The target is a putative lipoprotein from Enterobacterales.

Target sequence: MKRTPVMLLLAAALSGCAGAPEYTKVVAAPAPPGYAGIWTSTTPQKALISPEAVASLIISRSGTTLDCRSWQRTIIRPGKLTARDARLYNINEKNELSALRLDRDVLHYGNLTLQRSASPTAQCQPFISGQGDNWVFSAAAPTAKVPGSGAHKKTGVVR

Starting minibinder: NEDDLTKEEILQLMSQVYDQMEAYQQYFERRQREAAQQGAAGMTPQEQEELRQEYERDMRLNREILARLQRLYARQ

Predicted structure:
Amino acid sequence: MKRTPVMLLLAAALSGCAGAPEYTKVVAAPAPPGYAGIWTSTTPQKALISPEAVASLIISRSGTTLDCRSWQRTIIRPGKLTARDARLYNINEKNELSALRLDRDVLHYGNLTLQRSASPTAQCQPFISGQGDNWVFSAAAPTAKVPGSGAHKKTGVVR
Amino acid sequence: NEDDLTKEEILQLMSQVYDQMEAYQQYFERRQREAAQQGAAGMTPQEQEELRQEYERDMRLNREILARLQRLYARQ
């Protein structure tokens, strides 16, 4: 006599939820060849709010990511690589998908164009640990403004 | 040139400004809570006033940028 057929049906129904992308349910896809690294904007772009803004995407080998935006404040958004319909995306904690495409040493990330960098920016460094392509990212709150980001907005007294 | 931006591009720039404003508000509120819990050990009254003035200044700038982007969006 079988006593738990209903539980099996319930489990099968839950496995059918794979159609909508949800960050918490996505298992990070390992980075494809060439994608792991530190990718940073090096010139002003129309997709950046200010000529002084800097965007970085750090991609670990395991497919965890960190989007790090520096302007008035440094803002971090953890993410995961995920593939959909044969395209690679970054999905962040707000369930926002941004397409990724690698063209030699240029990473197209949504509407941004990023170049490979040897190291994180000073503003992004506090949120990143580890070496090589095995970075681990901190889910820290936004930091205070960084005076060295090309804008000297602090009018503090120099003594 | 700003005139070359599509509606989608303008919305994404507005989203960046909203993200900055949200992050700064959360940071500011956190610092205010910490000051209330720790008193002078957390932040002096002068430091609290300097933080408030910087916050208001930057939020005013961000609202001005949003207003410009909204006008540009309406023209597209």

All structures and changes in binding described here are computed predictions, not measurements.

## Variant 1

What does A23Y+Y27L, in the binder's first helix, do to the starting design?

Prediction: The pair is expected to impair binding. Y23 rests against target I75, as alanine did, but L27 gives up tyrosine's contact with target A144 and only grazes target R73. The binder sits differently, possibly to accommodate the larger residue at 23. The starting design remains the template, the best design so far, on which the next variant is built.

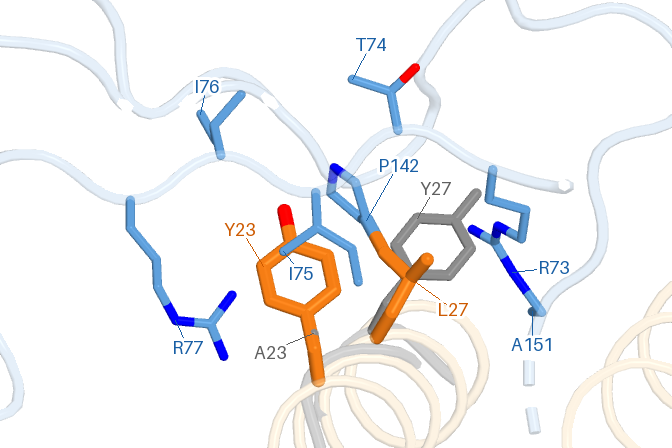
A23Y+Y27L near target R73 and I75, with old side chains in gray, new ones in orange and target residues in blue. Dashes in these pictures mark polar contacts in a single prediction; the text goes by what most predictions agree on, which may be fewer bonds.

## Variant 2

How does Y24V, also in the first helix, fare?

Prediction: This replacement is predicted to improve binding. Tyrosine lay against target R73, whereas valine only brushes target Q72 and R73. The binder shifts: its A23 takes over from Q20 in packing against R73, E54 forms a salt bridge to that arginine, and D58 trades a salt bridge to target K145 for a backbone hydrogen bond with Q72. Removing the ring may let these neighbours settle around R73. Y24V joins the template.

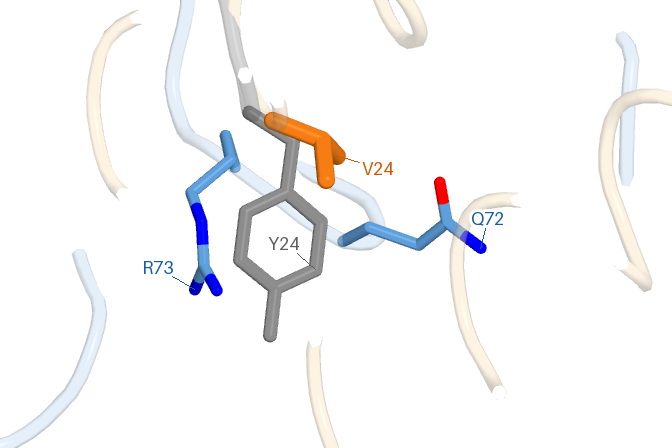
Y24V beside target Q72 and R73.

## Variant 3

What follows from L11K+Q16S in the first helix?

Prediction: The variant is a poorer predicted binder. Position 11 has no lasting contact with the target as either residue. Q16 hydrogen-bonds to the backbone of target A47 and I49 and packs against I49, which the shorter serine scarcely reaches. That loss is the likelier cause, although the replacements are not tested separately.

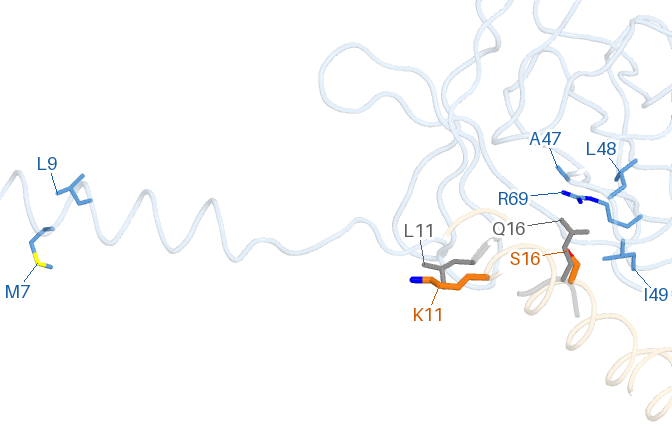
L11K+Q16S with target A47, L48 and I49.

## Variant 4

What is the effect of Y27D+F28Y, further along the same helix?

Prediction: Together they are predicted to boost binding. Aspartate keeps the packing that Y27 makes against target R73 in the template and adds a salt bridge, though binder R31 now brings a like charge near that arginine. Neither aromatic residue at 28 holds a steady contact, so the new charge pair is the more plausible explanation. Both replacements enter the template.

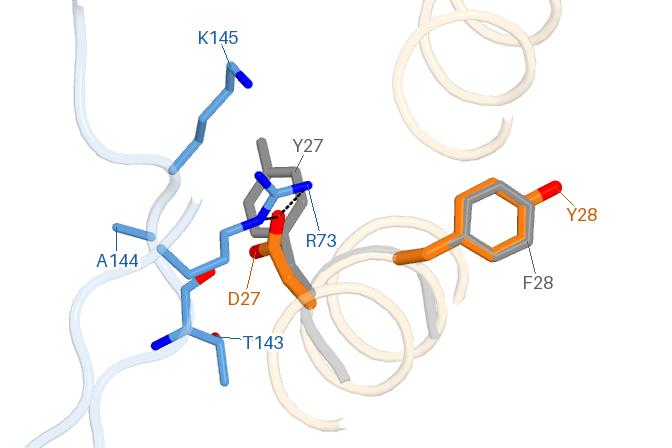
Y27D+F28Y with target R73, T143, A144 and K145.

## Variant 5

How does the template respond to D19A+A23K in the first helix?

Prediction: The pair is predicted to be strongly deleterious. In the template, D19 forms salt bridges with target R77 and K94, and A23 nestles against target R73 and I75. The variant cannot be placed reliably on the target, so its contacts are unknown. Removing an acid and adding a long, positive side chain could each disrupt this basic patch.

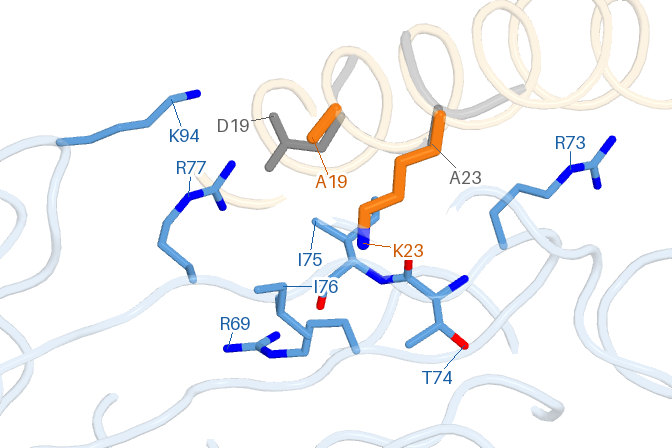
D19A+A23K, overlaid on the template's pose, with target R73, I75, R77 and K94.

## Variant 6

Does L61M, in the binder's second helix, make a difference?

Prediction: It is predicted to be neutral. Methionine lies against target W71 just as leucine does, suggesting that either nonpolar chain can cover this part of the ring. The template keeps L61.

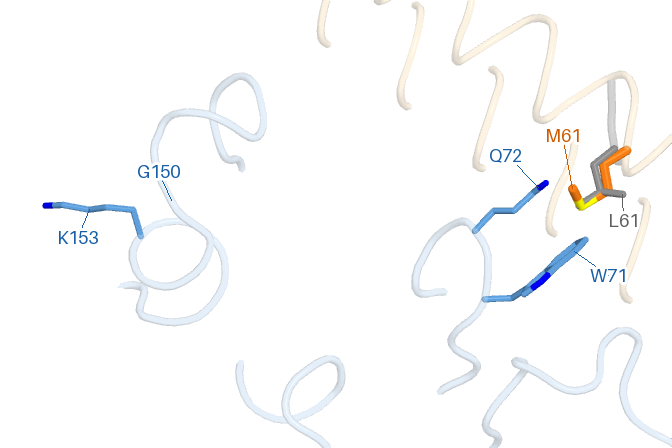
L61M near target W71 and Q72.

## Variant 7

What about L69I, later in the second helix?

Prediction: Modelled binding stays about the same. Neither leucine nor isoleucine touches the target consistently, so this conservative replacement probably has little to act on. L69 stays.

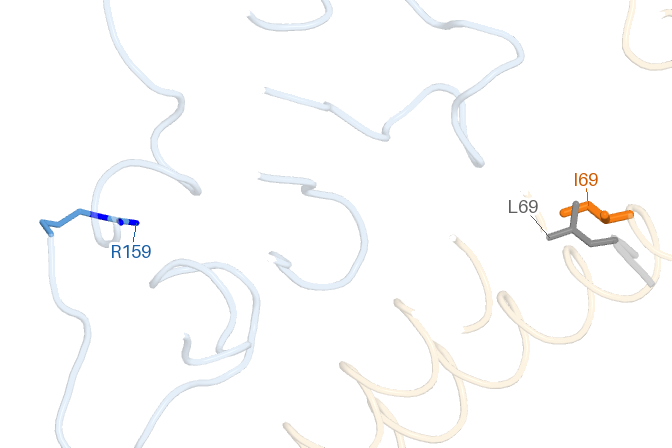
L69I with target R159.

## Variant 8

What happens with Q12Y, early in the first helix?

Prediction: The variant is a comparable predicted binder. Glutamine's hydrogen bond to target N111 gives way to tyrosine packing against target A47 and hydrogen-bonding to target R69. The binder shifts, and its Q16 loses the bond to the backbone of target I49. Gains and losses may cancel, and the template retains Q12.

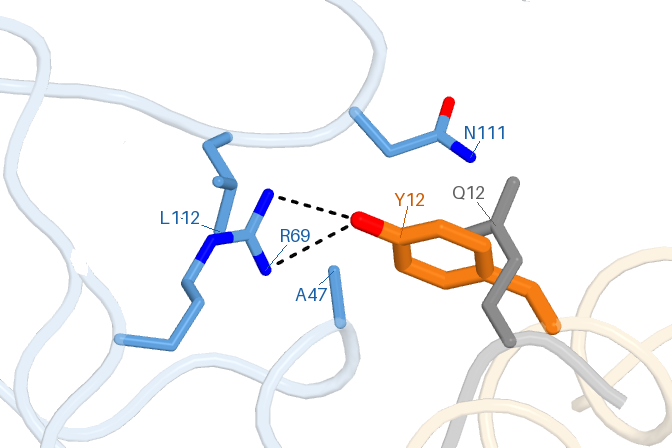
Q12Y among target A47, R69 and N111.

## Variant 9

How does A23L+L61I, with one replacement in each helix, compare?

Prediction: It is predicted to diminish binding. I61 still meets target W71, but L23 keeps only target R73 and loses target I75. The binder moves, breaking the hydrogen bonds from its Q16 to the target backbone and the packing of its D27 on R73. New contacts, including a hydrogen bond from binder S15 to target R77, apparently do not compensate. Extra bulk at 23 may displace the helix.

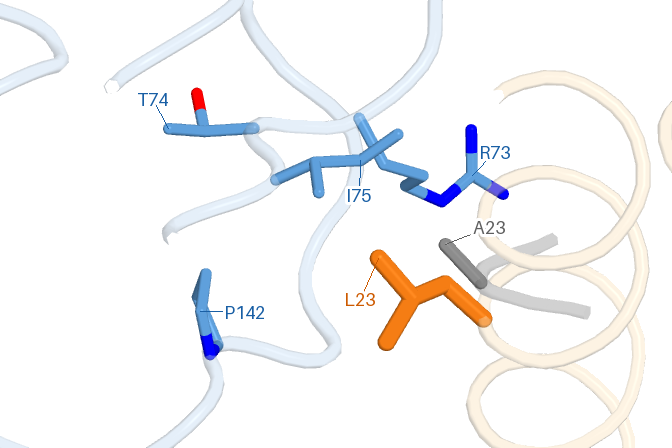
A23L, from A23L+L61I, near target R73 and I75.

## Variant 10

And A23V+L61D, at the same two positions?

Prediction: This pair is also predicted to impair binding. V23 preserves contact with target R73 and I75, while D61 exchanges packing on target W71 for a hydrogen bond to target Q72. Binder Q16 and Q20 both lose their hydrogen bonds to the target backbone. Either a branched residue at 23 or lost nonpolar cover for W71 could be responsible.

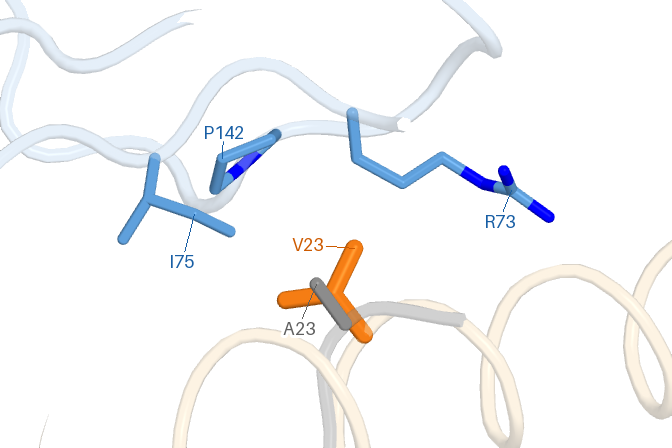
A23V, from A23V+L61D, with target R73, I75 and P142.

## Variant 11

What comes of Q20D+L61E, which places an acid in each helix?

Prediction: The combination is predicted to be neutral. D20 still touches target W71 but loses glutamine's contact with target I75 and its hydrogen bond to the backbone of target R73. E61 bonds to target Q72 and, unlike the shorter aspartate, keeps packing against W71. That may offset the losses at 20. Neither replacement is carried forward.

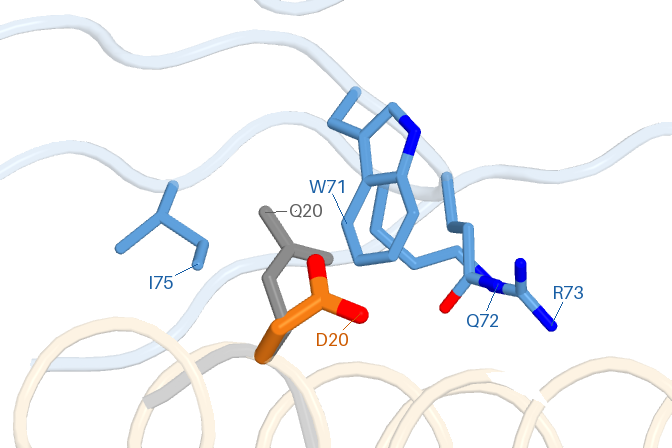
Q20D, from Q20D+L61E, beside target W71, R73 and I75.

## Variant 12

Where does E9T+V24E, in the first helix, leave the design?

Prediction: It becomes a poorer predicted binder. Position 9 only skims the target before and after. E24 replaces valine's packing on target R73 with salt bridges to target R73 and K145. However, the binder shifts: its A23 and E54 lose their contacts with R73, and its D58 loses the backbone bond with target Q72. These contacts arrived with Y24V, so glutamate may be upsetting the arrangement that valine allows.

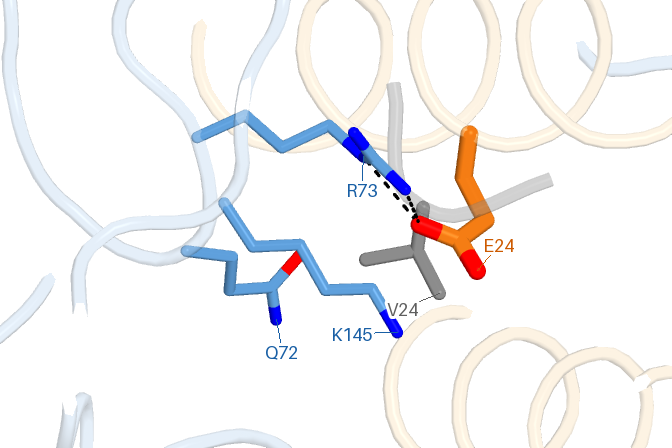
V24E, from E9T+V24E, with target Q72, R73 and K145.

## Variant 13

What does the first-helix replacement D27N do alone?

Prediction: It is predicted to be deleterious. Asparagine is about the size of aspartate and still lies against target R73, but the salt bridge is gone. Binder Q20 gains contact with R73, and binder R31 is no longer close to it, yet neither change seems to repay the loss. This comparison points to the value of the negative charge at 27.

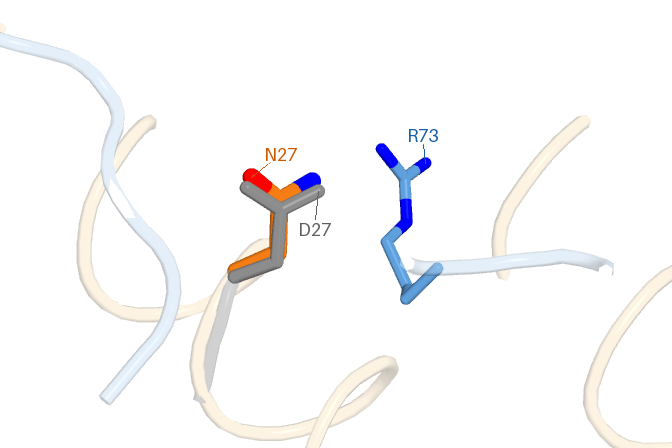
D27N next to target R73.

## Variant 14

How does Q20E+D27E, with two glutamates in the first helix, perform?

Prediction: It is predicted to diminish binding sharply. E20 keeps packing against target W71 and I75 but loses the hydrogen bond to the backbone of target R73. E27 retains its charge yet forms no salt bridge, only brushing target R73 and T143. As the binder shifts, its L13 leaves target I49 and its A23 leaves R73. Charge seems to need the proper reach, though neither replacement can be blamed alone.

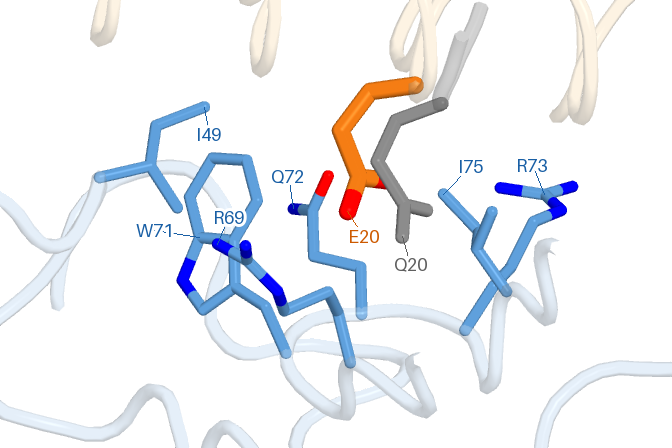
Q20E, from Q20E+D27E, among target I49, W71, R73 and I75.

## Variant 15

What is the result of N62V in the second helix?

Prediction: Little change in binding is expected. Valine maintains asparagine's contact with target W71 but cannot make its hydrogen bond to target Q72. Binder Q16 also loses its bond to the backbone of target I49. The contacts do not explain why these losses are tolerated. N62 remains.

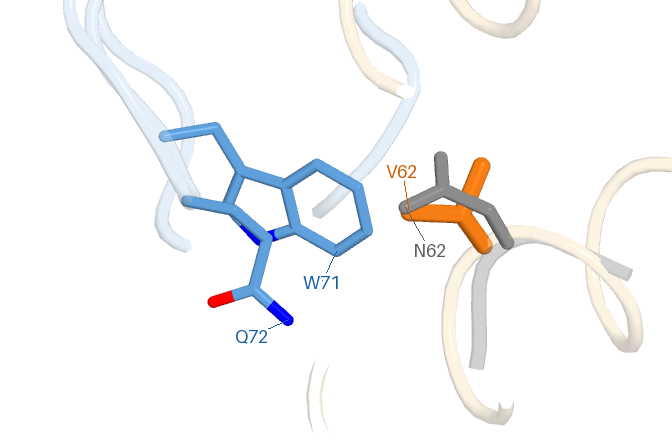
N62V beside target W71 and Q72.

## Variant 16

Does I65L, one turn further on, alter the picture?

Prediction: This replacement is predicted to be neutral. Both isomers rest against target W71, so nonpolar contact may matter more here than where the side chain branches. The template keeps I65.

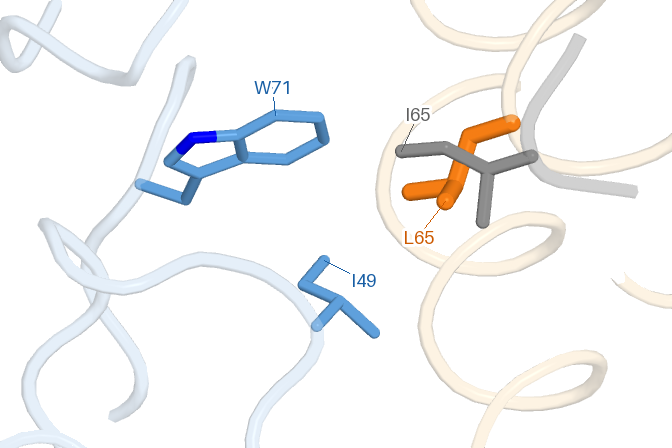
I65L with target I49 and W71.

## What the predictions favor

The best design overall carries Y24V+Y27D+F28Y. It is a far better predicted binder than the start, and its interface is modelled with confidence.

Final sequence: NEDDLTKEEILQLMSQVYDQMEAVQQDYERRQREAAQQGAAGMTPQEQEELRQEYERDMRLNREILARLQRLYARQ

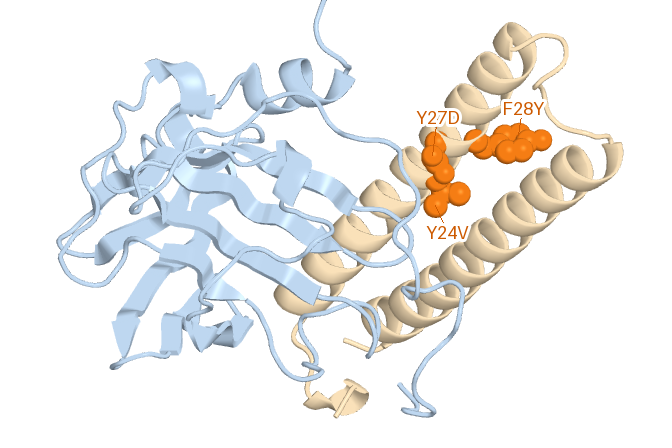
The final complex, with the target in pale blue, the binder in pale orange and the side chains of Y24V+Y27D+F28Y as orange spheres.

The predictions favor well-placed acids facing the target's basic residues. Binder D19 pairs with target R77 and K94, while binder D27, E54 and D58 surround target R73. Beside them, compact nonpolar residues are preferred: alanine at 23 and valine at 24.

Binder L13 and Q16 cover the target loop from A47 to I49, where glutamine has the length to reach the backbone. Binder Q20, L61, N62 and I65 gather around target W71. The last three tolerate several replacements that keep contact with the ring, although none improves predicted binding.

The predictions argue most directly against tyrosine at 24 and asparagine at 27. Paired replacements, whose causes are less certain, also warn against enlarging A23, shortening Q16, removing the charge of D19, placing aspartate at 61, or putting glutamate at 20, 24 or 27. Even on this basic surface, an acid appears to help only where it reaches its partner without displacing its neighbours.